# Tuning a nanobody against a DUF4194 protein

## The starting design and how it sits

The starting design is a 118-residue nanobody modelled against a DUF4194 domain-containing protein from Micrococcales.

Target sequence: MLPPEGPAVGAPEPTGGQLWPDDAGTLLASSRRALVQLVRGPYLSAARHGALWGALLNDEPAIRSRLADLFLDLVVDADHEVAFVRNVDQPEVDAPRVVRTAPMTFLDTAMLLHLRQTLLAAGAGERVIVGQDELAEQLEVYRSASSTDAAGFAKRVNASWVKLQKYGILATTTTEGRCEVSPVLRLVFGPEQISAVRAEYARLAAPPDEPTDEAAGVGDDAHDDDHDDEERP

Starting binder sequence: QVQLQESGGGLVQAGGSLRLSCAASAAVSSFIAMGWYRQAPGKERAAAAAALPFNFELAADSVKGRFTISRDNAKNTVYLQMNSLKPEDTAVYYCAASSGIGFNFEYWGQGTQVTVSS

Co-folded model of the target and the binder:
């Protein structure tokens, strides 16, 4: 019987051999586990997946090759110690879409911004756990002034809550209705994304013109902040 | 230093379509994030559509369902497909990109004018 992997102290995977009878795989077990984490997503990071991050660094060319066989492009950011995969964008190849993208509604974006603020207020390394009911209360300010349908808003909040779990921003806990916020969210919202959220807030303050295409003149004019347009000194 | 150059802008009637192109001096496959921003007269520059790390996609609600961002690595070009254009879409459109996960867009084009007439 093999020892439990939980208490192991960073020993590298053994070399050689099949992992099961008739195993045709050629990668070390640790490299295969890193590959699986990359495919499942949403990311692989040193902070959450230390041993797998090490395996990726040790075997990156082979892992990249296997991902390419699945029409996936590997993105590695060594400075932030994080990696993820994305679909290959080659129209002539007509590659299948292997990983899903996460399209962001206004409420999704507002929820993400609030969750990011909660993360930034917490201490480094502190777990951040949030409740859906607490979050819905805090997002109530974004309910349209022309809407009195609290049940409709609650459904939209629930849809965003479920979507963020699906895309790995919220991780389930043993307590129903409460999730851990992924630390990766600190990386998702830089100045340009914050400007996009401000644009949506400005649009919501304007009178609605149409049910689905809010084209009030304010919404498209989100502050393009002069935040540190650093590539233009 | 990467240079971005937009093209494909112009005058179009409401309801029409345009495809903006953004030619890059470095491989677009190296961009981790890319986006299109727009600035209407007298207004601040605002996001229209972006492809972000971890497969997030951002689009302003005012353009959702009408604008699609894409790239073509073989042609080294980023695109913005704009459909069902409205006069409110009139703006200078800027291509932006980053080769890093830290989300400051490092590279910006000089812009292309899109004018949508009633």
């Amino acid at each position: 019987m093999l020892p439990p992997e939980g208490p192991a102290v960073g020993a590298p995977e053994p070399t050689g051999g099949q992992l099961w009878p008739d195993d045709a795989g050629t990668l070390l077990a640790s490299s295969r586990r890193a590959l699986v984490q990359l495919v499942r997503g949403p990311y692989l990071s040193a902070a959450r997946h230390g041993a797998l991050w090490g395996a990726l660094l040790n075997d990156e060319p082979a892992i990249r090759s296997r991902l390419a066989d699945l029409f996936l492009d590997l993105v590695v950011d060594a400075d932030h110690e994080v990696a993820f995969v994305r679909n290959v964008d080659q129209p002539e190849v007509d590659a299948p879409r292997v990983v899903r993208t996460a399209p962001m509604t206004f409420l999704d974006t507002a929820m993400l911004l609030h969750l990011r603020q909660t993360l930034l207020a917490a201490g480094a390394g502190e777990r951040v756990i949030v409740g859906q009911d607490e979050l819905a209360e805090q997002l109530e300010v974004y309910r349209s002034a022309s809407s009195t349908d609290a049940a409709g808003f609650a459904k939209r909040v629930n849809a965003s809550w479920v979507k963020l779990q699906k895309y790995g921003i919220l991780a389930t806990t043993t307590t129903e209705g409460r999730c851990e916020v992924s630390p990766v969210l600190r990386l998702v919202f830089g100045p340009e994304q914050i400007s996009a959220v401000r644009a949506e807030y400005a649009r919501l303050a304007a009178p609605p013109d149409e049910p689905t295409d809010e084209a009030a003149g304010v919404g498209d004019d989100a502050h393009d902040d002069d935040h540190d347009d650093e590539e233009r000194p | 230093q990467v240079q971005l150059q937009e093209s494909g802008g112009g005058l179009v009637q409401a309801g029409g379509s345009l495809r903006l192109s953004c030619a890059a001096s470095a491989a677009v496959s190296s961009f981790i994030a890319m986006g299109w921003y727009r600035q209407a007269p007298g207004k601040e520059r605002a996001a229209a559509a972006a492809a972000l790390p971890f497969n997030f996609e951002l689009a302003a609600d005012s353009v959702k369902g009408r604008f699609t961002i894409s790239r073509d690595n073989a042609k080294n070009t980023v695109y913005l497909q704009m459909n069902s254009l409205k006069p409110e879409d009139t703006a200078v459109y800027y291509c932006a990109a980053s080769s890093g996960i830290g989300f400051n867009f490092e590279y910006w084009g000089q812009g292309t004018q899109v004018t949508v007439s009633s």

Numbering runs sequentially along each chain, with no antibody scheme. All structures here are computed, and each change is judged by prediction rather than by measurement.

In the binder's CDR2, F54 sits among target Y43, V82, F84, V184, L187 and V188, while binder N55, F56 and E57 follow the target loop from T101 to M104. CDR1 makes backbone hydrogen bonds to target R86. CDR3 reaches from target D77 to the helix bearing P191, E192 and Q193, and framework R71 forms a salt bridge with target D89.

Each candidate makes changes to the incumbent, the best binder so far, and is compared with it.

## CDR2 and its neighbouring loops

Candidate 1. What follows from N to S at position 55 and G to V at position 100?

Result: Predicted affinity falls steeply, and the starting design stays. Binder N55 hydrogen-bonds to the backbone of target V85 and lies against R86 and T101, while binder G100 only grazes target D77. Serine may be too short to replace asparagine, or valine may restrict a loop that needs glycine's flexibility. The candidate cannot be placed reliably, so both remain guesses.

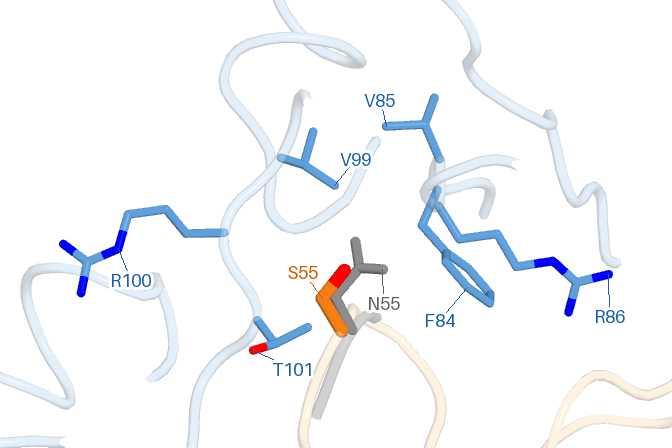
N to S at position 55, with the old side chain gray, the new one orange, and target residues including V85, R86 and T101 blue. The close-ups each come from a single predicted structure, whose polar contacts are dashed; the text follows the consensus of the predictions, so the two can differ.

Candidate 2. How does the binder fare with I to L at position 32 and F to G at position 54?

Result: The modelled interface deteriorates severely, leaving no dependable pose. In the incumbent, I32 rests on target V75 and F84, and binder F54 fills the hydrophobic pocket around target Y43, F84 and V188. Glycine would leave that pocket empty, which seems more disruptive than reshaping I32, though the changes are not separated.

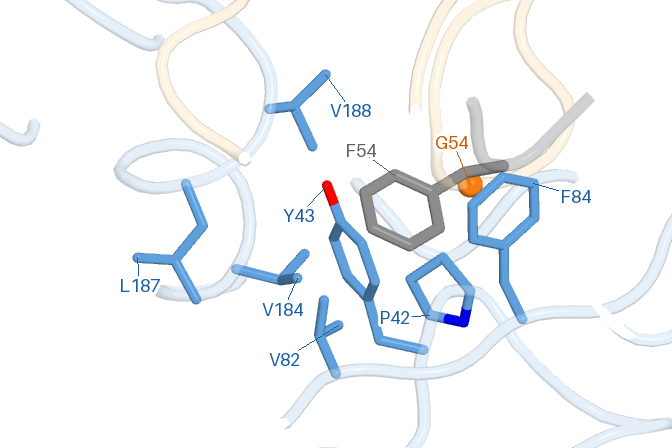
F to G at position 54, among target Y43, V82, F84, V184, L187 and V188.

Candidate 3. What about P to L at position 53 with F to Y at position 103?

Result: Predicted affinity falls by a wide margin. Binder P53 ordinarily meets target F84, and binder F103 meets target Q193, but the candidate finds no convincing placement. Losing proline may loosen the backbone just before binder F54. The old contacts offer no clear objection to tyrosine's added hydroxyl.

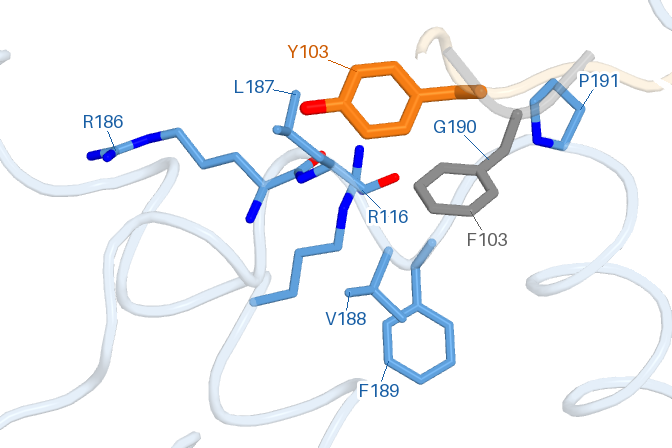
F to Y at position 103, overlaid on the incumbent's pose near target L187, G190 and P191.

Candidate 4. What happens with N to E at position 55, I to Q at position 101 and N to R at position 104?

Result: The modelled interface deteriorates greatly, and the pose becomes uncertain. Glutamate cannot donate a hydrogen bond to the target V85 backbone as an amide can. Glutamine brings polarity where binder I101 meets target F84 and L187, and arginine adds bulk and charge where binder N104 meets target P191. Any of these could contribute.

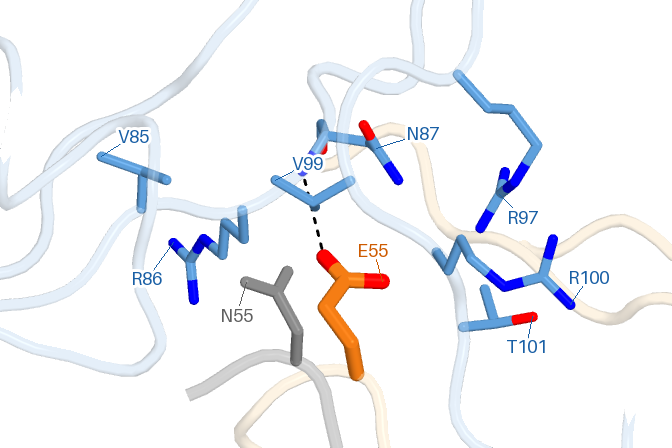
N to E at position 55, beside target V85, R86 and T101.

Candidate 5. What is the effect of F to R at position 56, I to L at position 101 and G to R at position 102?

Result: Predicted affinity falls sharply, with no trustworthy pose to inspect. Binder F56 lies among target A102, M104, I169 and V188, a nonpolar setting likely to disfavor a charge. Arginine at 102 may also crowd CDR3. Leucine at 101 is the mildest change, preserving hydrophobic character near target L187.

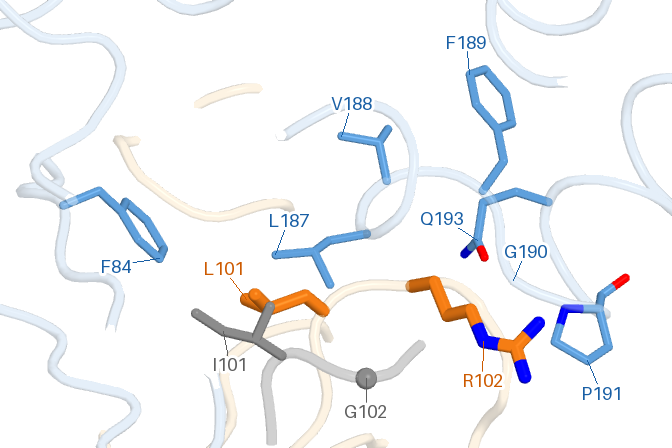
I to L at position 101 and G to R at position 102, overlaid on the incumbent's pose near target F84, L187 and P191.

Candidate 6. Where do L to I at position 52 and I to P at position 101 lead?

Result: The modelled interface deteriorates badly, so the starting design remains the incumbent. Its L52 touches target Q193, and its I101 makes a backbone hydrogen bond to target D77. Proline lacks a backbone NH and constrains the loop, a plausible cause, although the pose is unresolved and isoleucine's branching at 52 may also matter.

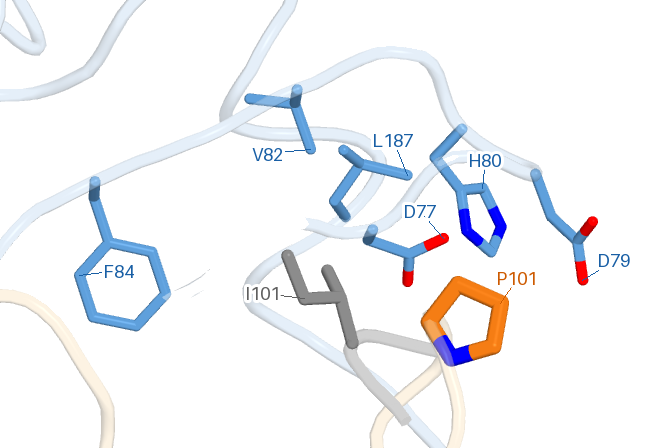
I to P at position 101, overlaid on the incumbent's pose near target D77, F84 and L187.

## Along the target's loop and helices

Candidate 7. What comes of E to L at position 57 and F to Y at position 105?

Result: Predicted affinity rises, and both changes enter the incumbent. Binder L57 gives up glutamate's hydrogen bond to target T101 but still rests against it and keeps the backbone pairing with target A102 and M104. Binder Y105 retains a backbone bond to target E192 while its ring now lies against Q193.

The whole pose shifts. Binder A47 gains a backbone bond with target A196, binder F56 reaches target Y167, and binder P53 eases away from target F84. The gain may come from this reseating and cannot be assigned to either change alone.

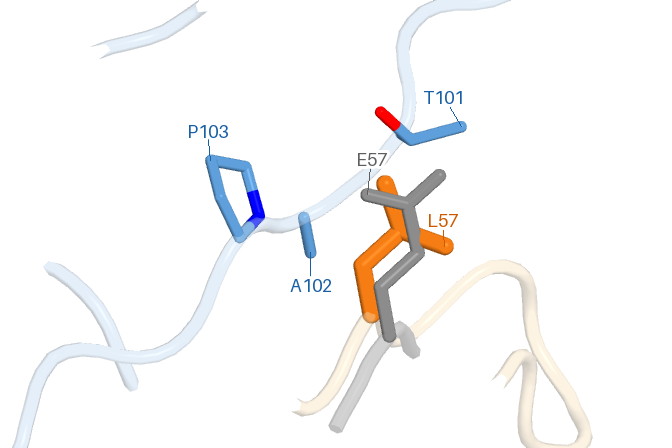
E to L at position 57, beside target T101, A102 and P103.

Candidate 8. How does this incumbent respond to P to M at position 53 and F to G at position 54?

Result: Predicted affinity falls heavily, and no reliable pose emerges. Binder P53 only brushes target F84, L187 and V188, whereas binder F54 still occupies its pocket. As in candidate 2, removing the ring is the likely cause, perhaps compounded by the loss of proline's rigidity.

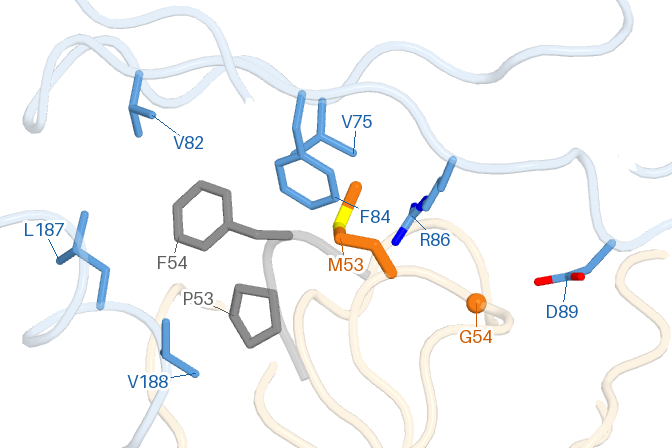
P to M at position 53 and F to G at position 54, overlaid on the incumbent's pose near target V82, F84, L187 and V188.

Candidate 9. What do S to H at position 29, L to R at position 52 and L to I at position 57 produce?

Result: The modelled interface deteriorates drastically, and the binder's placement is unclear. In the incumbent, L52 now lies on target V188 and F189, where arginine would probably bury a charge. Binder S29 and L57 form their hydrogen bonds through the backbone, so those changes look milder, but neither is cleared.

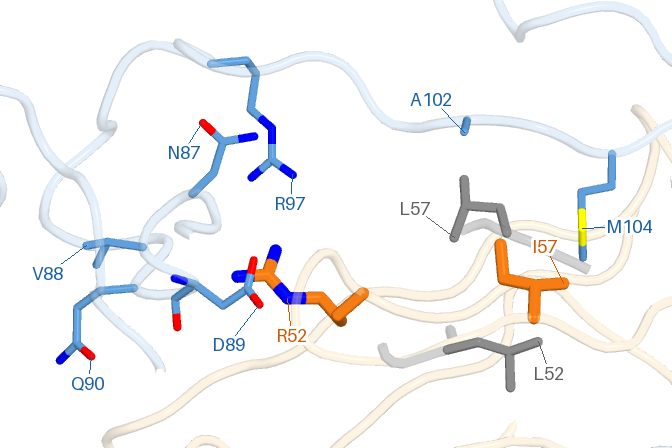
L to R at position 52 and L to I at position 57, overlaid on the incumbent's pose with target D89, R97, A102 and M104.

Candidate 10. What follows from I to L at position 101 and N to D at position 104?

Result: Predicted affinity holds about level, and the incumbent stays. Like isoleucine, binder L101 contacts target D77 and L187. Binder D104 keeps asparagine's contact with target P191 and its bond to the E192 backbone, but brings a like charge near that glutamate. Binder G102 gains a backbone bond with target L187, while binder W108 loses touch with target E192. These effects may cancel.

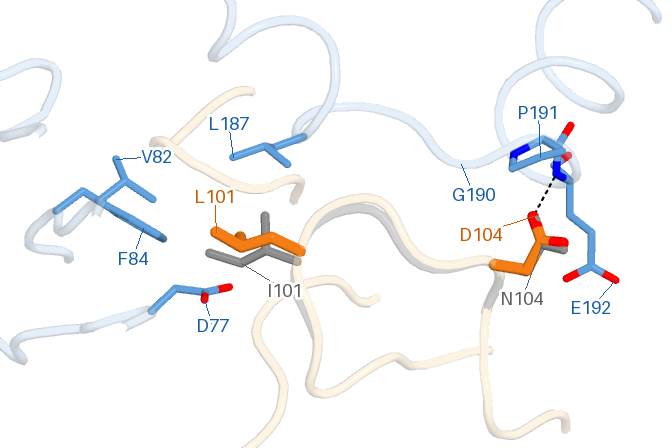
I to L at position 101 and N to D at position 104, with target D77, L187, P191 and E192.

Candidate 11. What happens with L to W at position 58, I to L at position 101 and N to D at position 104?

Result: The modelled interface improves, and all three changes are carried forward. Only tryptophan distinguishes this from candidate 10, so it earns the credit in this background. Binder W58 keeps leucine's contacts with target M104 and V197 and extends to T109, suggesting that the larger ring fills spare room. Binder D61 also gains contact with target L204, though binder A47 loses its bond with target A196.

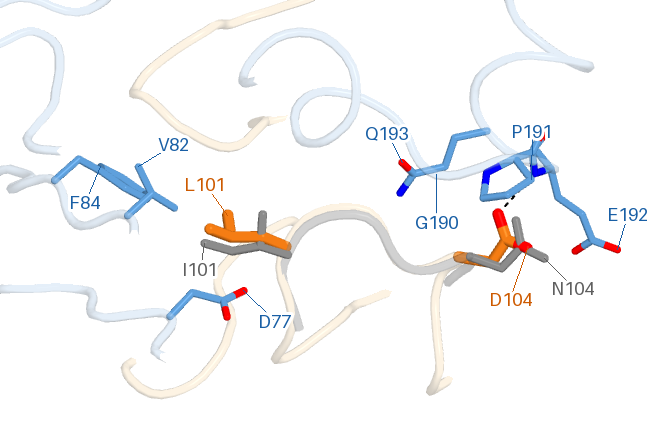
I to L at position 101 and N to D at position 104, with target D77, F84, E192 and Q193.

## Around the target's strands

Candidate 12. How do F to W at position 54 and G to L at position 102 fare?

Result: Predicted affinity falls far below the incumbent's, with no credible pose. The pocket around binder F54 may be too tight for tryptophan. Alternatively, a side chain at 102 may disturb glycine's backbone bond with target L187. A need for glycine there would also fit candidate 5.

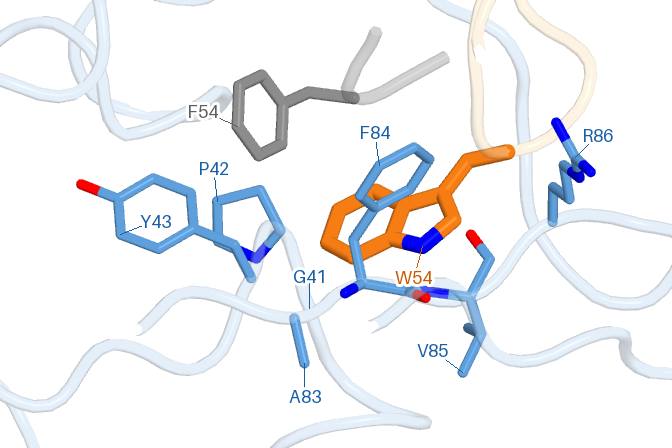
F to W at position 54, overlaid on the incumbent's pose near target P42, Y43 and F84.

Candidate 13. What about I to V at position 32 with F to S at position 103?

Result: Predicted affinity rises, making this the incumbent. Binder I32 sits against target V75 and F84, whereas V32 only skims V75 and R86. At binder position 103, both side chains make only glancing contact near target G190. The contacts do not explain the gain, though shedding a little-used aromatic ring might help CDR3 settle.

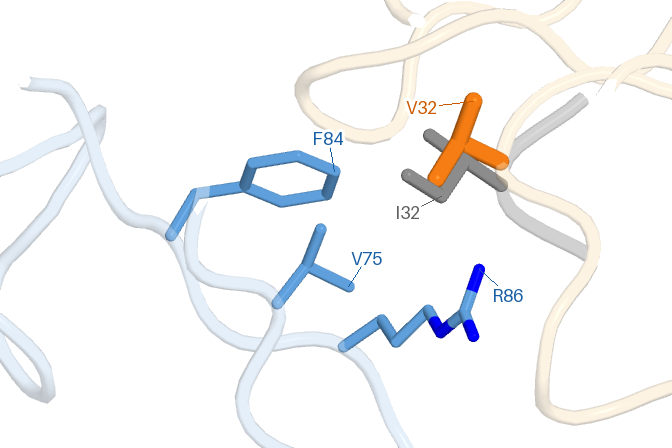
I to V at position 32, near target V75, F84 and R86.

## The CDR2 segment from 54 to 58

Candidate 14. What is the effect of F to Q at position 31 and L to Y at position 57?

Result: The modelled interface deteriorates severely, although both positions keep their backbone hydrogen bonds. Binder Y57 loses leucine's contact with target T101. Farther away, binder R71 trades its salt bridge with target D89 for a backbone bond, and binder K64 loses its bond to target M104. These losses may add up, and the ring of binder F31 may also have a role in shaping CDR1.

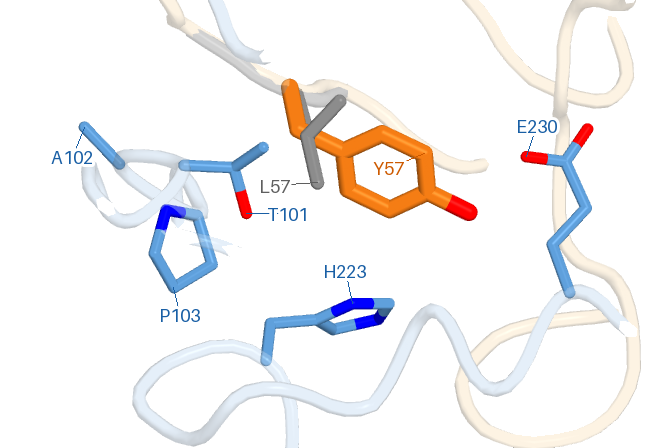
L to Y at position 57, beside target T101, A102 and P103.

Candidate 15. Where do F to N at position 54 and L to I at position 57 lead?

Result: Predicted affinity falls a long way. Binder I57 reproduces leucine's contacts, so suspicion rests mainly on position 54. Asparagine gains a hydrogen bond to the backbone of target Y167 but forfeits the ring's packing throughout the pocket. A polar bond appears to be a poor substitute for that hydrophobic burial.

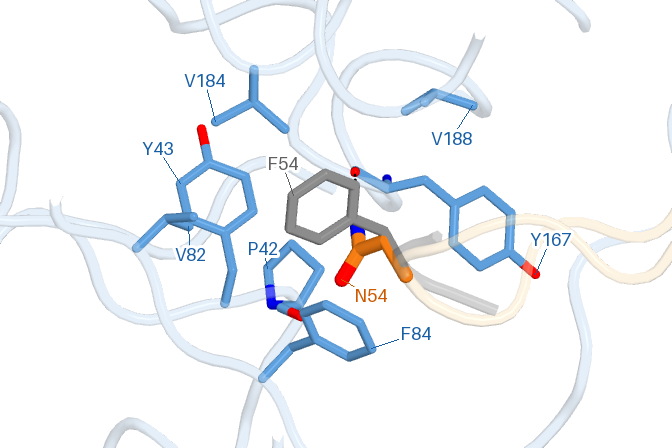
F to N at position 54, among target Y43, F84, Y167 and V188.

Candidate 16. What comes of F to Y at position 56 and W to F at position 58?

Result: The modelled interface deteriorates greatly. Binder Y56 keeps phenylalanine's contacts and adds a bond to the target Y167 backbone. Binder F58, however, scarcely reaches target T109, whereas the incumbent's W58 lies against M104, T109 and V197 and hydrogen-bonds to target Y201. Losing the indole is the likelier cause, consistent with candidate 11, though burying the new hydroxyl could also carry a cost.

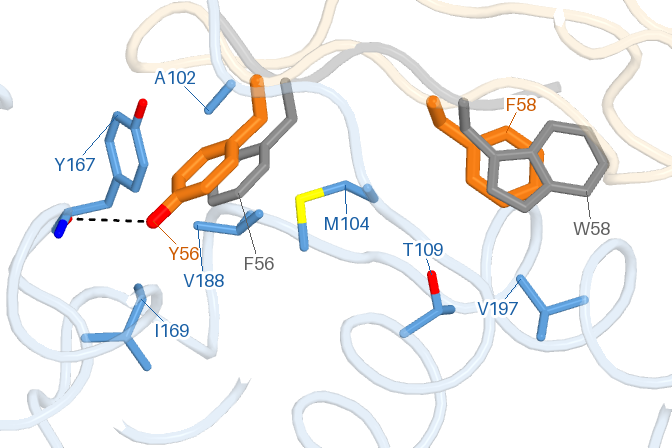
F to Y at position 56 and W to F at position 58, with target M104, T109, Y167 and V197.

Candidate 17. What happens with L to F at position 57 and D to S at position 104?

Result: Predicted affinity is essentially unchanged, and the incumbent stays. Binder F57 preserves the contact with target T101 and the backbone pairing, so ring size alone seems unlikely to explain candidate 14. Binder S104 removes the like charge near target E192 but loses the bond to its backbone. New bonds to E192 from binder Y37 and Y105 may compensate.

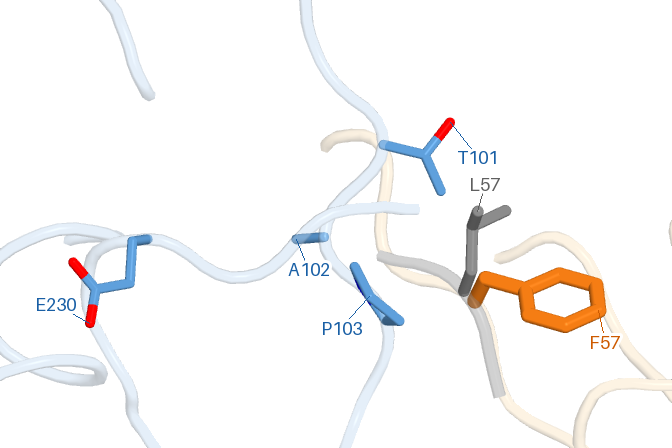
L to F at position 57, beside target T101, A102 and P103.

## The whole interface

Candidate 13 is the best design overall, with a confidently modelled interface and predicted affinity far above the start. It carries I to V at position 32, E to L at 57, L to W at 58, I to L at 101, F to S at 103, N to D at 104 and F to Y at 105.

Final binder sequence: QVQLQESGGGLVQAGGSLRLSCAASAAVSSFVAMGWYRQAPGKERAAAAAALPFNFLWAADSVKGRFTISRDNAKNTVYLQMNSLKPEDTAVYYCAASSGLGSDYEYWGQGTQVTVSS

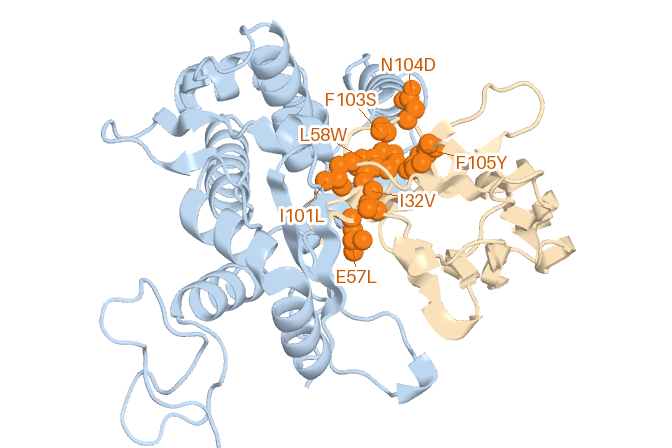
The final complex, with the target pale blue, the binder pale orange and side chains that differ from the start as orange spheres.

The predictions favor a binder built around a largely hydrophobic CDR2. Binder F54 fills the pocket between the target's strands and its V184 to V188 helix, and binder F56 covers target M104, Y167 and I169. Binder W58 supplies both reach and a hydrogen bond to target Y201. Between these rings, N55 and L57 pair with the target's backbone, and phenylalanine also appears acceptable at 57.

In CDR3, the predictions favor isoleucine or leucine at 101 against target L187, with glycine beside it at 102. Position 103 needs no ring, and 104 accommodates asparagine, aspartate or serine in the combinations tried.

They disfavor shrinking or enlarging binder F54, shrinking W58, putting arginine at 52 or 56, and replacing P53, N55 or G102. Because these warnings come from combined changes, they are firmest at position 54, where every candidate lacking phenylalanine shows a large fall in predicted affinity.